Changing an antibody's interface with a VapC toxin

The starting design was an antibody Fv set against a bacterial VapC family toxin from a type II toxin-antitoxin system. Every structure and binding outcome here was computed, and nothing was measured.

Target sequence: MKPVVVVDASVAIKWFVSESPDDGDTEEALDLLRAYRDDRLEFYQPPIWRAEVLAVLSRIVPDKVEQHTWKLLAFDYNEASGSALYLRAVQLSIQLGHHLFDTIYHASALSHPSATLITADEKFRIKAESLGRVLSLKRWREIYS

Starting design, numbered sequentially along each chain: VH: QVQLQESGAELVRPGASVKLSCKASGYTFTVFWMNWVKQRPGQGLEWIGNIDPLGGDTNYNQKFKDKATLTVDKSSNTAYIQLSSPTSEDSAVYYCTRDNGYLDYWGQGTTLTVSA VL: DIQLTQSPALMSASPGEKVTMTCSASSSVVAVYWYQQKPRSSPKPWIYLTKDLASGVPARFSGSGSGTSYSLTISSMEAEDAATYYCQQQFSLPFTFGGGTKLELK

Predicted structure:
């Protein structure tokens, strides 16, 4: 069985928006996308993932967002769902004092028996670290070799 | 302080169903999957299965699928394992353990003895 | 199912000796976790994500490996390190443990 990961918008936007090689974790994010395309891992995503990614892309690259929409719609992944997902996301939001639109990704991972959230949001990762099942995009290649 | 308090030792006859408990405290019970692990005397660790306390979803090791039933009671922060039709092969220590991306807290273990 | 094979099953070391034990997976895993168990006690988390030490674990312990080959190393054996060490994976269901390496003080 291949590993299951949850990716948040902080990771996914790096697939569509070019950054300088000196900025952020673009190579780590592209390698993660490649691993998915090579069938070396699976994505497990909350229902709002596409909408959140497209909301960001609509703002920062409006001239390209239509083509990115088609690419994102083409992703085949398992979707986290059900009342337990939302109840856990609310629990995490209250416990961490953090925004529900971020905690739903962590809740997706925690609602799965073996999934890990990969995030580029270091402030959120630090808050969530003690609850486990969360990993920095900077470390993912080191751990998922 | 996180604690997993397991029920006391059990002595049962073959075929008499038994239910072991694991009471959690010191954390939000519904955030973490609970796992159950078997260890026969002088033997290694064997994963039985896990349960998500929030929704009750379970995964079982196929070896235990017809032997073990995992449940939770959210109101008392307690996880349970029920063993059907016990035999001498089921004599072991049973641990509950919390999943924080790894098995970070373990109960003290419940010794089950199945005797003729 | 991913089988984890630990080697050796039993070993002895004198105080100050370097100790290395291995965990081999039947197919690639992302990482392994290590647990220390002493007699009449529950297992304790020891190393997570292959190389990260759990809270309270002495710095003489280290973990390494990738793919199918992993190891736990003690740079200098101490009496308190005598225990059984289990490797474990939980990236693929069912979760599996290795058979254990029993480390005795010589």
């Amino acid at each position: 069985m291949k590993p299951v990961v949850v990716v948040d918008a902080s990771v996914a936007i790096k697939w569509f928006v070019s950054e300088s090689p000196d900025d952020g974790d673009t190579e780590e994010a592209l390698d993660l996308l490649r691993a998915y395309r090579d069938d070396r891992l699976e994505f497990y995503q909350p229902p709002i993932w596409r909408a959140e990614v497209l909301a960001v892309l609509s703002r920062i690259v409006p001239d390209k967002v239509e083509q990115h929409t088609w690419k994102l719609l083409a992703f085949d992944y398992n979707e986290a769902s059900g009342s337990a997902l939302y109840l856990r996301a609310v629990q995490l939001s209250i416990q961490l004092g953090h925004h529900l639109f971020d905690t739903i990704y962590h809740a997706s991972a925690l609602s799965h028996p073996s999934a890990t959230l990969i995030t580029a949001d270091e402030k959120f990762r630090i808050k969530a670290e003690s609850l486990g099942r969360v990993l920095s995009l900077k470390r993912w290649r080191e751990i998922y070799s | 302080q996180v604690q997993l308090q397991e029920s006391g030792a059990e002595l049962v006859r073959p075929g008499a169903s038994v239910k072991l408990s694991c009471k959690a405290s010191g954390y939000t019970f519904t955030v973490f999957w609970m796992n159950w692990v078997k260890q026969r005397p002088g033997q290694g660790l064997e994963w039985i299965g896990n349960i998500d306390p929030l929704g009750g979803d379970t995964n079982y090791n196929q070896k235990f699928k017809d032997k073990a039933t995992l449940t939770v009671d959210k109101s008392s922060n307690t996880a349970y394992i029920q063993l059907s039709s016990p035999t001498s092969e089921d004599s072991a220590v049973y641990y509950c353990t919390r999943d924080n991306g790894y098995l970070d807290y373990w109960g003290q273990g419940t010794t089950l003895t199945v005797s003729a | 199912d991913i089988q984890l094979t630990q080697s050796p099953a039993l070993m002895s070391a004198s105080p100050g000796e370097k100790v290395t034990m291995t965990c081999s997976a039947s197919s690639s895993v992302v990482a392994v976790y290590w647990y220390q168990q002493k007699p009449r006690s529950s297992p304790k988390p020891w190393i997570y994500l292959t190389k990260d030490l759990a809270s309270g674990v002495p710095a003489r312990f280290s973990g390494s490996g990738s793919g199918t080959s992993y190891s736990l190393t003690i740079s200098s054996m101490e009496a308190e390190d005598a225990a059984t060490y289990y490797c474990q994976q939980q990236f693929s269901l069912p979760f599996t443990f290795g058979g254990g390496t029993k480390l005795e003080l010589k």

Heavy-chain Thr30, Asp52 and Leu54 gathered around Arg88 on a target helix. Heavy-chain Trp33 and light-chain Leu93 lay against the target's Pro113 loop, and heavy-chain Asp99 paired with target Arg133. Light-chain Lys51 and Asp52 formed salt bridges with Glu142 and Arg139 near the target's C-terminus.

The binding outlook for light-chain Ser92Phe was likely positive. The serine in CDR-L3 had only grazed target Met1, whereas the phenylalanine lay against Met1, Lys2 and Pro3, probably covering their nonpolar surfaces. Hydrogen bonds also appeared from heavy-chain Thr28 to target Gln95 and from the light-chain Phe91 backbone to target Ser114. This mutant became the working design.

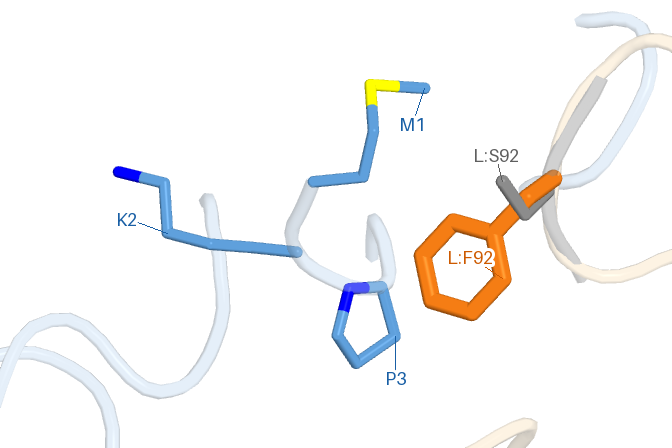
Light-chain Ser92Phe beside target Met1, Lys2 and Pro3, with the old side chain gray, the new one orange and target residues blue. The close-ups each come from a single predicted structure, whose polar contacts are dashed; the text goes by what most predictions agree on, which may be fewer bonds.

With heavy-chain Phe32Gln + Asn100Gly, predicted binding improved. In CDR-H1, Phe32 had rested on target Leu131, and glutamine instead hydrogen-bonded to that residue's backbone. In CDR-H3, glycine gave up the asparagine's hydrogen bonds to the backbone of target Ser130 and Gly132. The target loop thus kept a polar partner, although neither change could be credited alone. Both were carried into the working design.

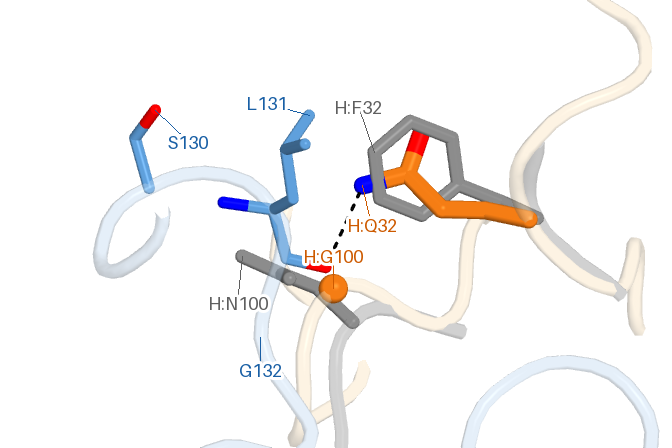
Heavy-chain Phe32Gln + Asn100Gly near target Ser130, Leu131 and Gly132.

Given heavy-chain Val31Ile, binding was expected to be essentially unaltered. The backbone hydrogen bond to target Arg88 survived, as it does not depend on side-chain atoms. The longer isoleucine reached target Leu92, while heavy-chain Asn59 lost touch with target Pro113. Valine stayed.

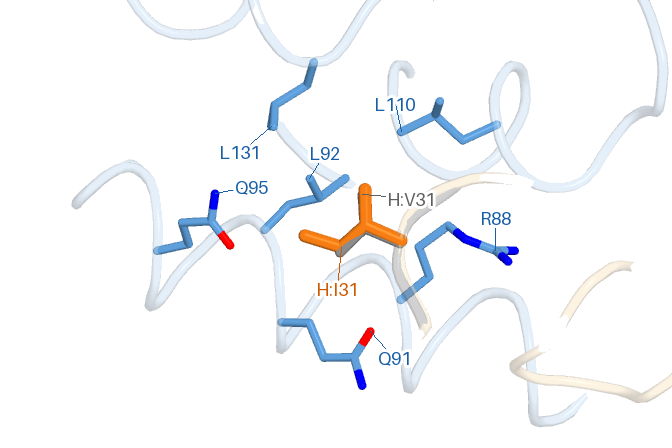
Heavy-chain Val31Ile with target Arg88, Gln91 and Leu92.

Light-chain Leu93Val, compared with the working design, was predicted to preserve affinity. Both side chains sat against target Pro113, so a shorter hydrocarbon apparently sufficed for the proline ring. Nearby light-chain Phe95 came away from target Ser114 without evident cost. Leucine was retained.

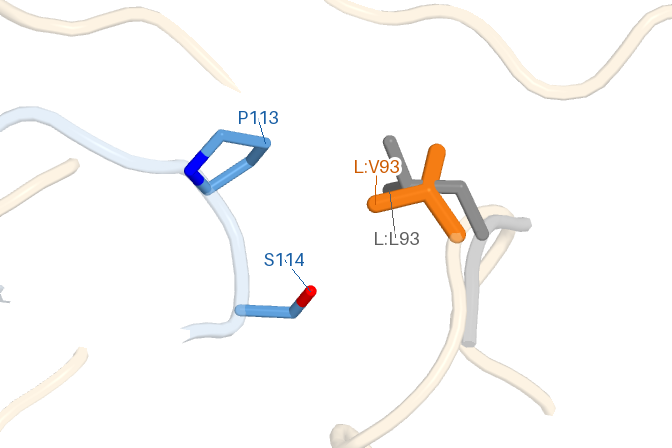
Light-chain Leu93Val beside target Pro113 and Ser114.

For the heavy-chain Gly101Leu + light-chain Phe92Ser mutant, computed affinity declined sharply. Gly101 had skimmed target Leu131, Gly132 and Arg133, while leucine pressed against Glu129 and Ser130, a polar setting for a hydrocarbon. The return to serine surrendered most of the contact with the target's N-terminus, and the heavy-chain Thr28 bond to target Gln95 also vanished. Losing the ring probably contributed, given its earlier benefit, but leucine's share was unknown. Both changes were dropped.

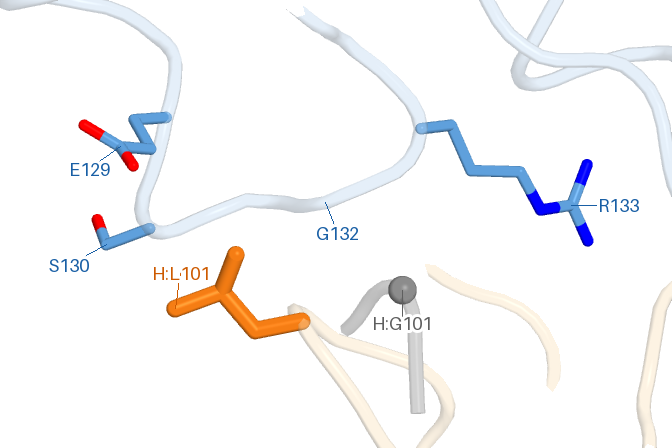
Heavy-chain Gly101Leu with target Glu129, Ser130, Gly132 and Arg133.

Heavy-chain Gln32Met + Gly101Ser had a likely negative binding outlook. Methionine, a poor hydrogen-bonding partner, replaced the glutamine's bond to the backbone of target Leu131 with nonpolar contact. Serine gained a bond to the backbone of target Arg133. That may have been a poor exchange, but either change could have been responsible, and neither was kept.

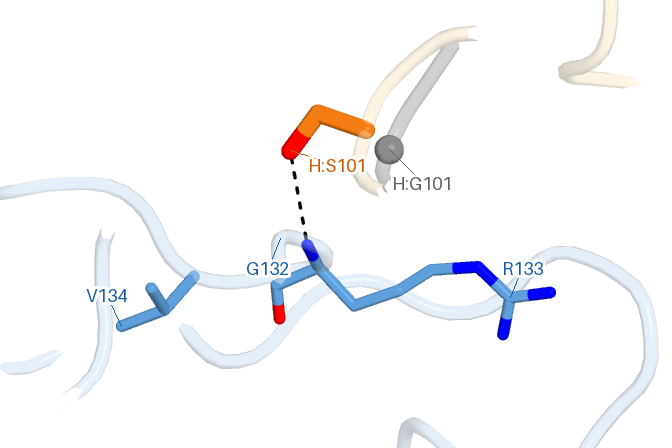
Heavy-chain Gly101Ser with target Gly132, Arg133 and Val134.

On the matter of heavy-chain Leu54Ile, modelled binding was about the same. At this CDR-H2 position, both isomers nestled against target Ala84, Leu87 and Arg88. The helix face seemed to accept a hydrophobic side chain of this size wherever it branched. The working design kept leucine.

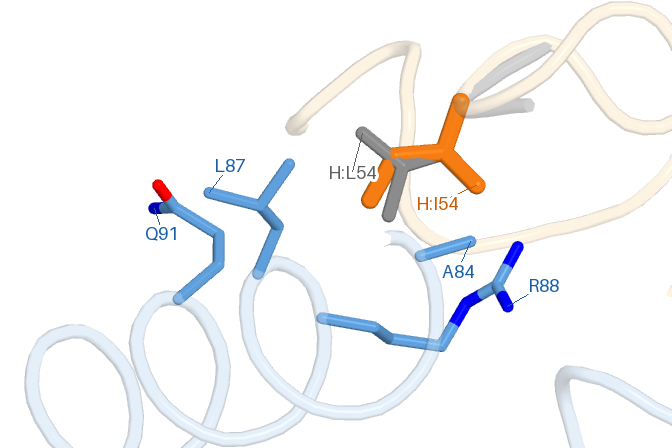
Heavy-chain Leu54Ile against target Ala84, Leu87, Arg88 and Gln91.

Given heavy-chain Leu54Ile + Gly100Phe, little difference in binding was expected. Isoleucine again matched leucine's contacts, and phenylalanine lay along target Ser130, Leu131 and Gly132, which glycine had merely brushed. Since Leu54Ile was neutral alone, position 100 appeared to have room for a ring but to gain little from it. The pair was set aside.

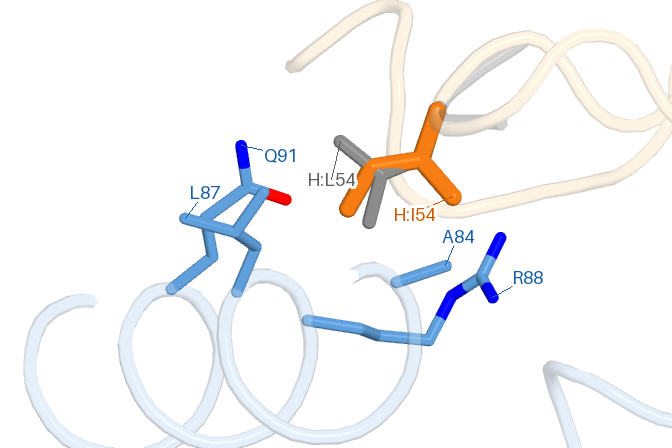
Heavy-chain Leu54Ile near target Ala84, Leu87, Arg88 and Gln91.

Heavy-chain Asp99Leu was predicted to leave affinity close to that of the working design. The salt bridge to target Arg133 gave way to nonpolar contact with the same residue. Arginine has a hydrocarbon stem as well as a charged tip, and burying charges carries a cost, so the two arrangements may have been worth about the same. Aspartate remained.

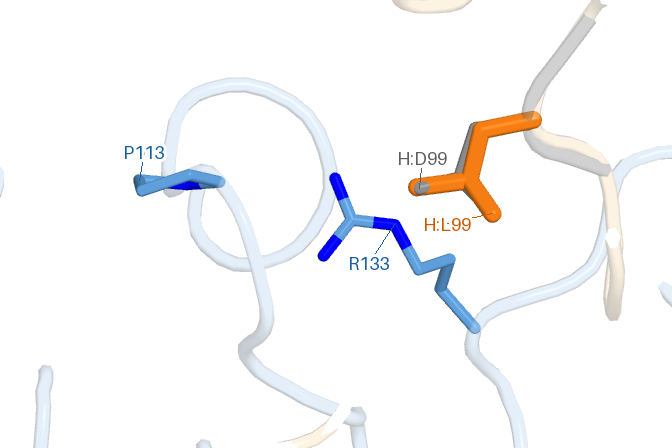
Heavy-chain Asp99Leu with target Pro113 and Arg133.

For the heavy-chain Asp104Asn mutant, computed affinity held steady. Acid and amide alike made only glancing contact with target Ser130, suggesting that the charge at this end of CDR-H3 mattered little to the target. The change was not adopted.

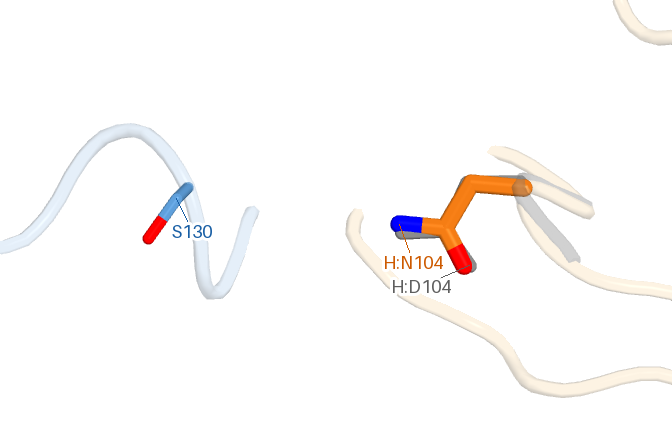
Heavy-chain Asp104Asn near target Ser130.

The binding outlook for heavy-chain Val31Ile + Gly101Gln was likely neutral. Isoleucine again reached target Leu92. Glutamine lay against target Glu129 and Ser130, as leucine had at position 101, and its amide may have suited those polar neighbours better. With Val31Ile neutral alone, this suggested that glycine was not the only acceptable residue there. The working design stayed as it was.

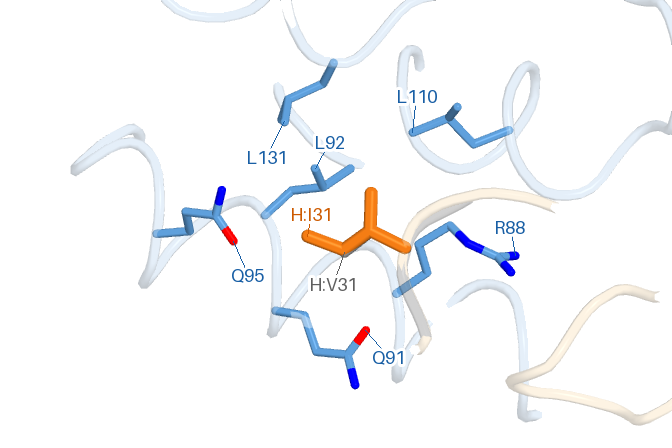
Heavy-chain Val31Ile near target Arg88, Gln91 and Leu92.

With heavy-chain Arg98Ile, predicted binding suffered badly. The arginine had scarcely reached target Ser130, and isoleucine made no lasting contact with the target. Heavy-chain Tyr102 gained contacts with target Glu129 and Arg139, while heavy-chain Asn59 left target Pro113. These shifts did not explain so large a loss. Arginine at the base of CDR-H3 often supports the loop's shape, and may have done so here. It was retained.

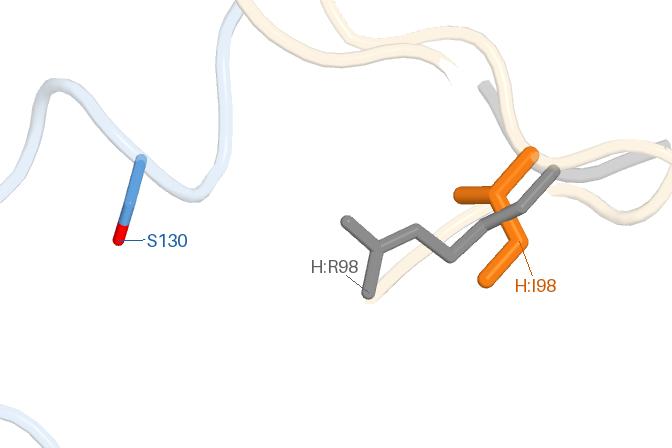
Heavy-chain Arg98Ile near target Ser130.

Given light-chain Phe92Ser + Phe95Leu, binding was expected to diminish. Serine again left the target's N-terminus largely uncovered, leucine did not hold the phenylalanine's contact with target Ser114, and heavy-chain Trp33 came away from target His112. The Ser114 contact had also lapsed in several neutral mutants, making position 92 the likelier cause, though the pair could not settle this. Both phenylalanines stayed.

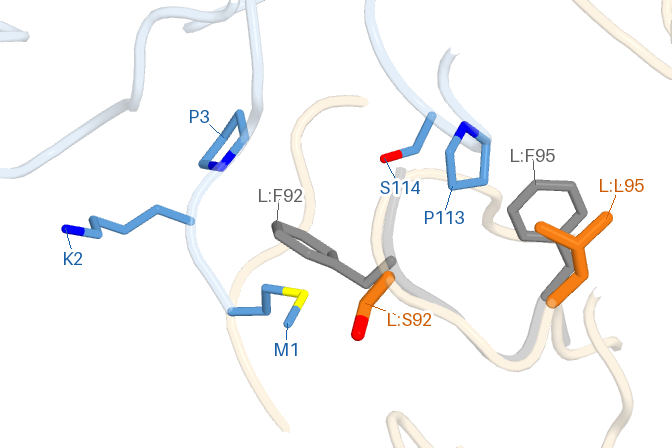
Light-chain Phe92Ser + Phe95Leu with target Met1, Lys2, Pro3, Pro113 and Ser114.

Heavy-chain Val31Leu, compared with the working design, was predicted to maintain affinity. It kept the backbone bond to target Arg88 and added contact with Gln91 and Leu92. As with isoleucine, covering more of this helix brought no clear benefit, and valine was left in place.

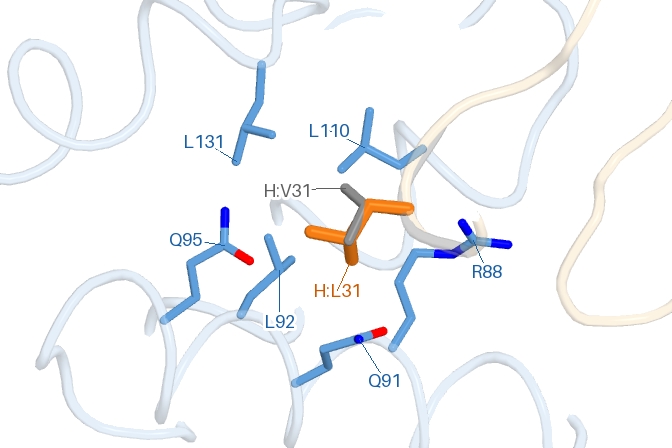
Heavy-chain Val31Leu with target Arg88, Gln91 and Leu92.

For the heavy-chain Gly101Tyr mutant, computed affinity declined. The ring lay on target Gly132 and Arg133, where glycine had made only light contact, and light-chain Phe95 parted from target Ser114. A rigid ring might have crowded the loop where flexible glutamine could turn toward target Glu129, but the contacts alone did not establish this. Glycine was kept.

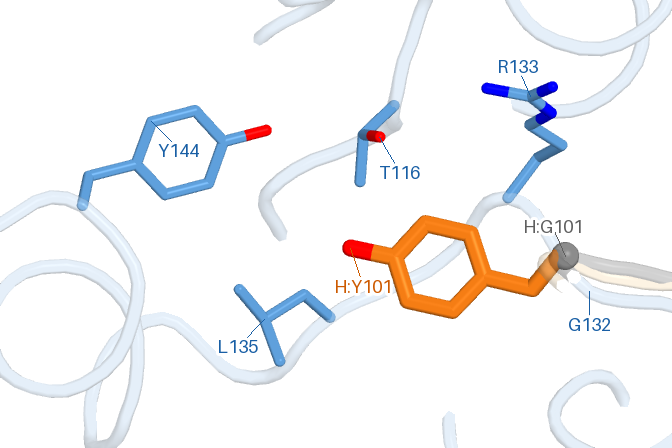
Heavy-chain Gly101Tyr with target Thr116, Gly132, Arg133, Leu135 and Tyr144.

Light-chain Phe92Tyr had a likely neutral binding outlook. Tyrosine covered target Met1, Lys2 and Pro3 just as phenylalanine had, suggesting that the shared ring did the work and the hydroxyl added little. Phenylalanine remained.

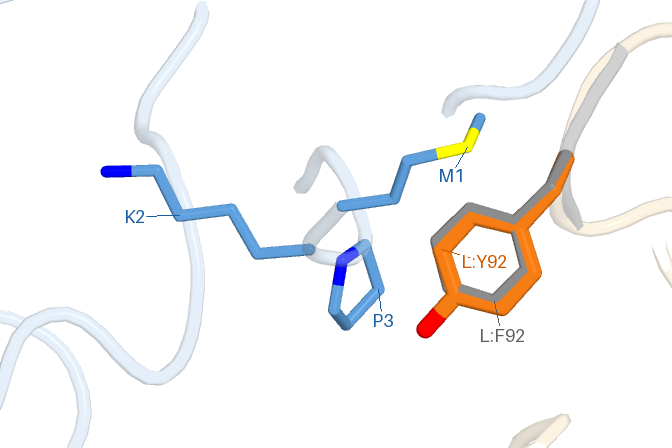
Light-chain Phe92Tyr against target Met1, Lys2 and Pro3.

The best design overall combined light-chain Ser92Phe with heavy-chain Phe32Gln + Asn100Gly. It was predicted to bind far better than the starting design, and its interface was modelled with confidence.

Final design: VH: QVQLQESGAELVRPGASVKLSCKASGYTFTVQWMNWVKQRPGQGLEWIGNIDPLGGDTNYNQKFKDKATLTVDKSSNTAYIQLSSPTSEDSAVYYCTRDGGYLDYWGQGTTLTVSA VL: DIQLTQSPALMSASPGEKVTMTCSASSSVVAVYWYQQKPRSSPKPWIYLTKDLASGVPARFSGSGSGTSYSLTISSMEAEDAATYYCQQQFFLPFTFGGGTKLELK

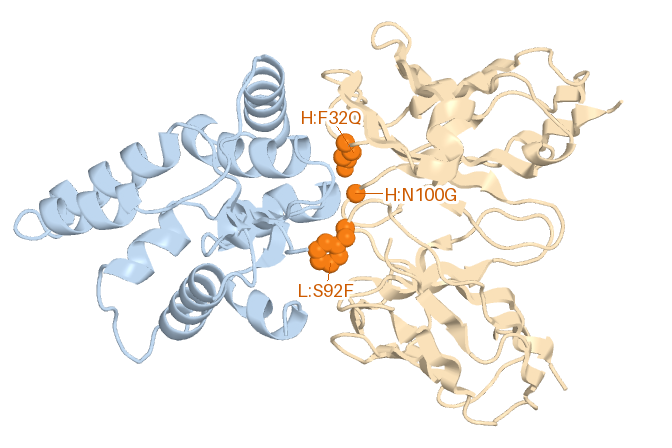
The whole final complex, with the target pale blue, the binder pale orange and side chains that differ from the start as orange spheres.

For this target, the predictions favored an aromatic ring, phenylalanine or tyrosine, at light-chain 92 to cover the N-terminus. Beside the target's Leu131 loop they favored heavy-chain Gln32 together with Gly100, although phenylalanine also fitted at 100. Leucine or isoleucine served at heavy-chain 54 against the target's Arg88 helix, and leucine or valine at light-chain 93 against target Pro113. Heavy-chain 31 accepted valine, isoleucine or leucine, and heavy-chain 99 accepted aspartate or leucine. Heavy-chain Thr30, Trp33 and Asp52 and light-chain Val30, Leu49, Lys51 and Asp52 also carried the modelled interface, but were never varied.

The predictions argued against serine at light-chain 92, isoleucine in place of heavy-chain Arg98, and tyrosine at heavy-chain 101. Glycine was the safest choice at 101 and glutamine was tolerated, while leucine and serine there, like methionine at heavy-chain 32, appeared only in pairs predicted to bind less well. Added contact alone was a poor guide to what the predictions favored.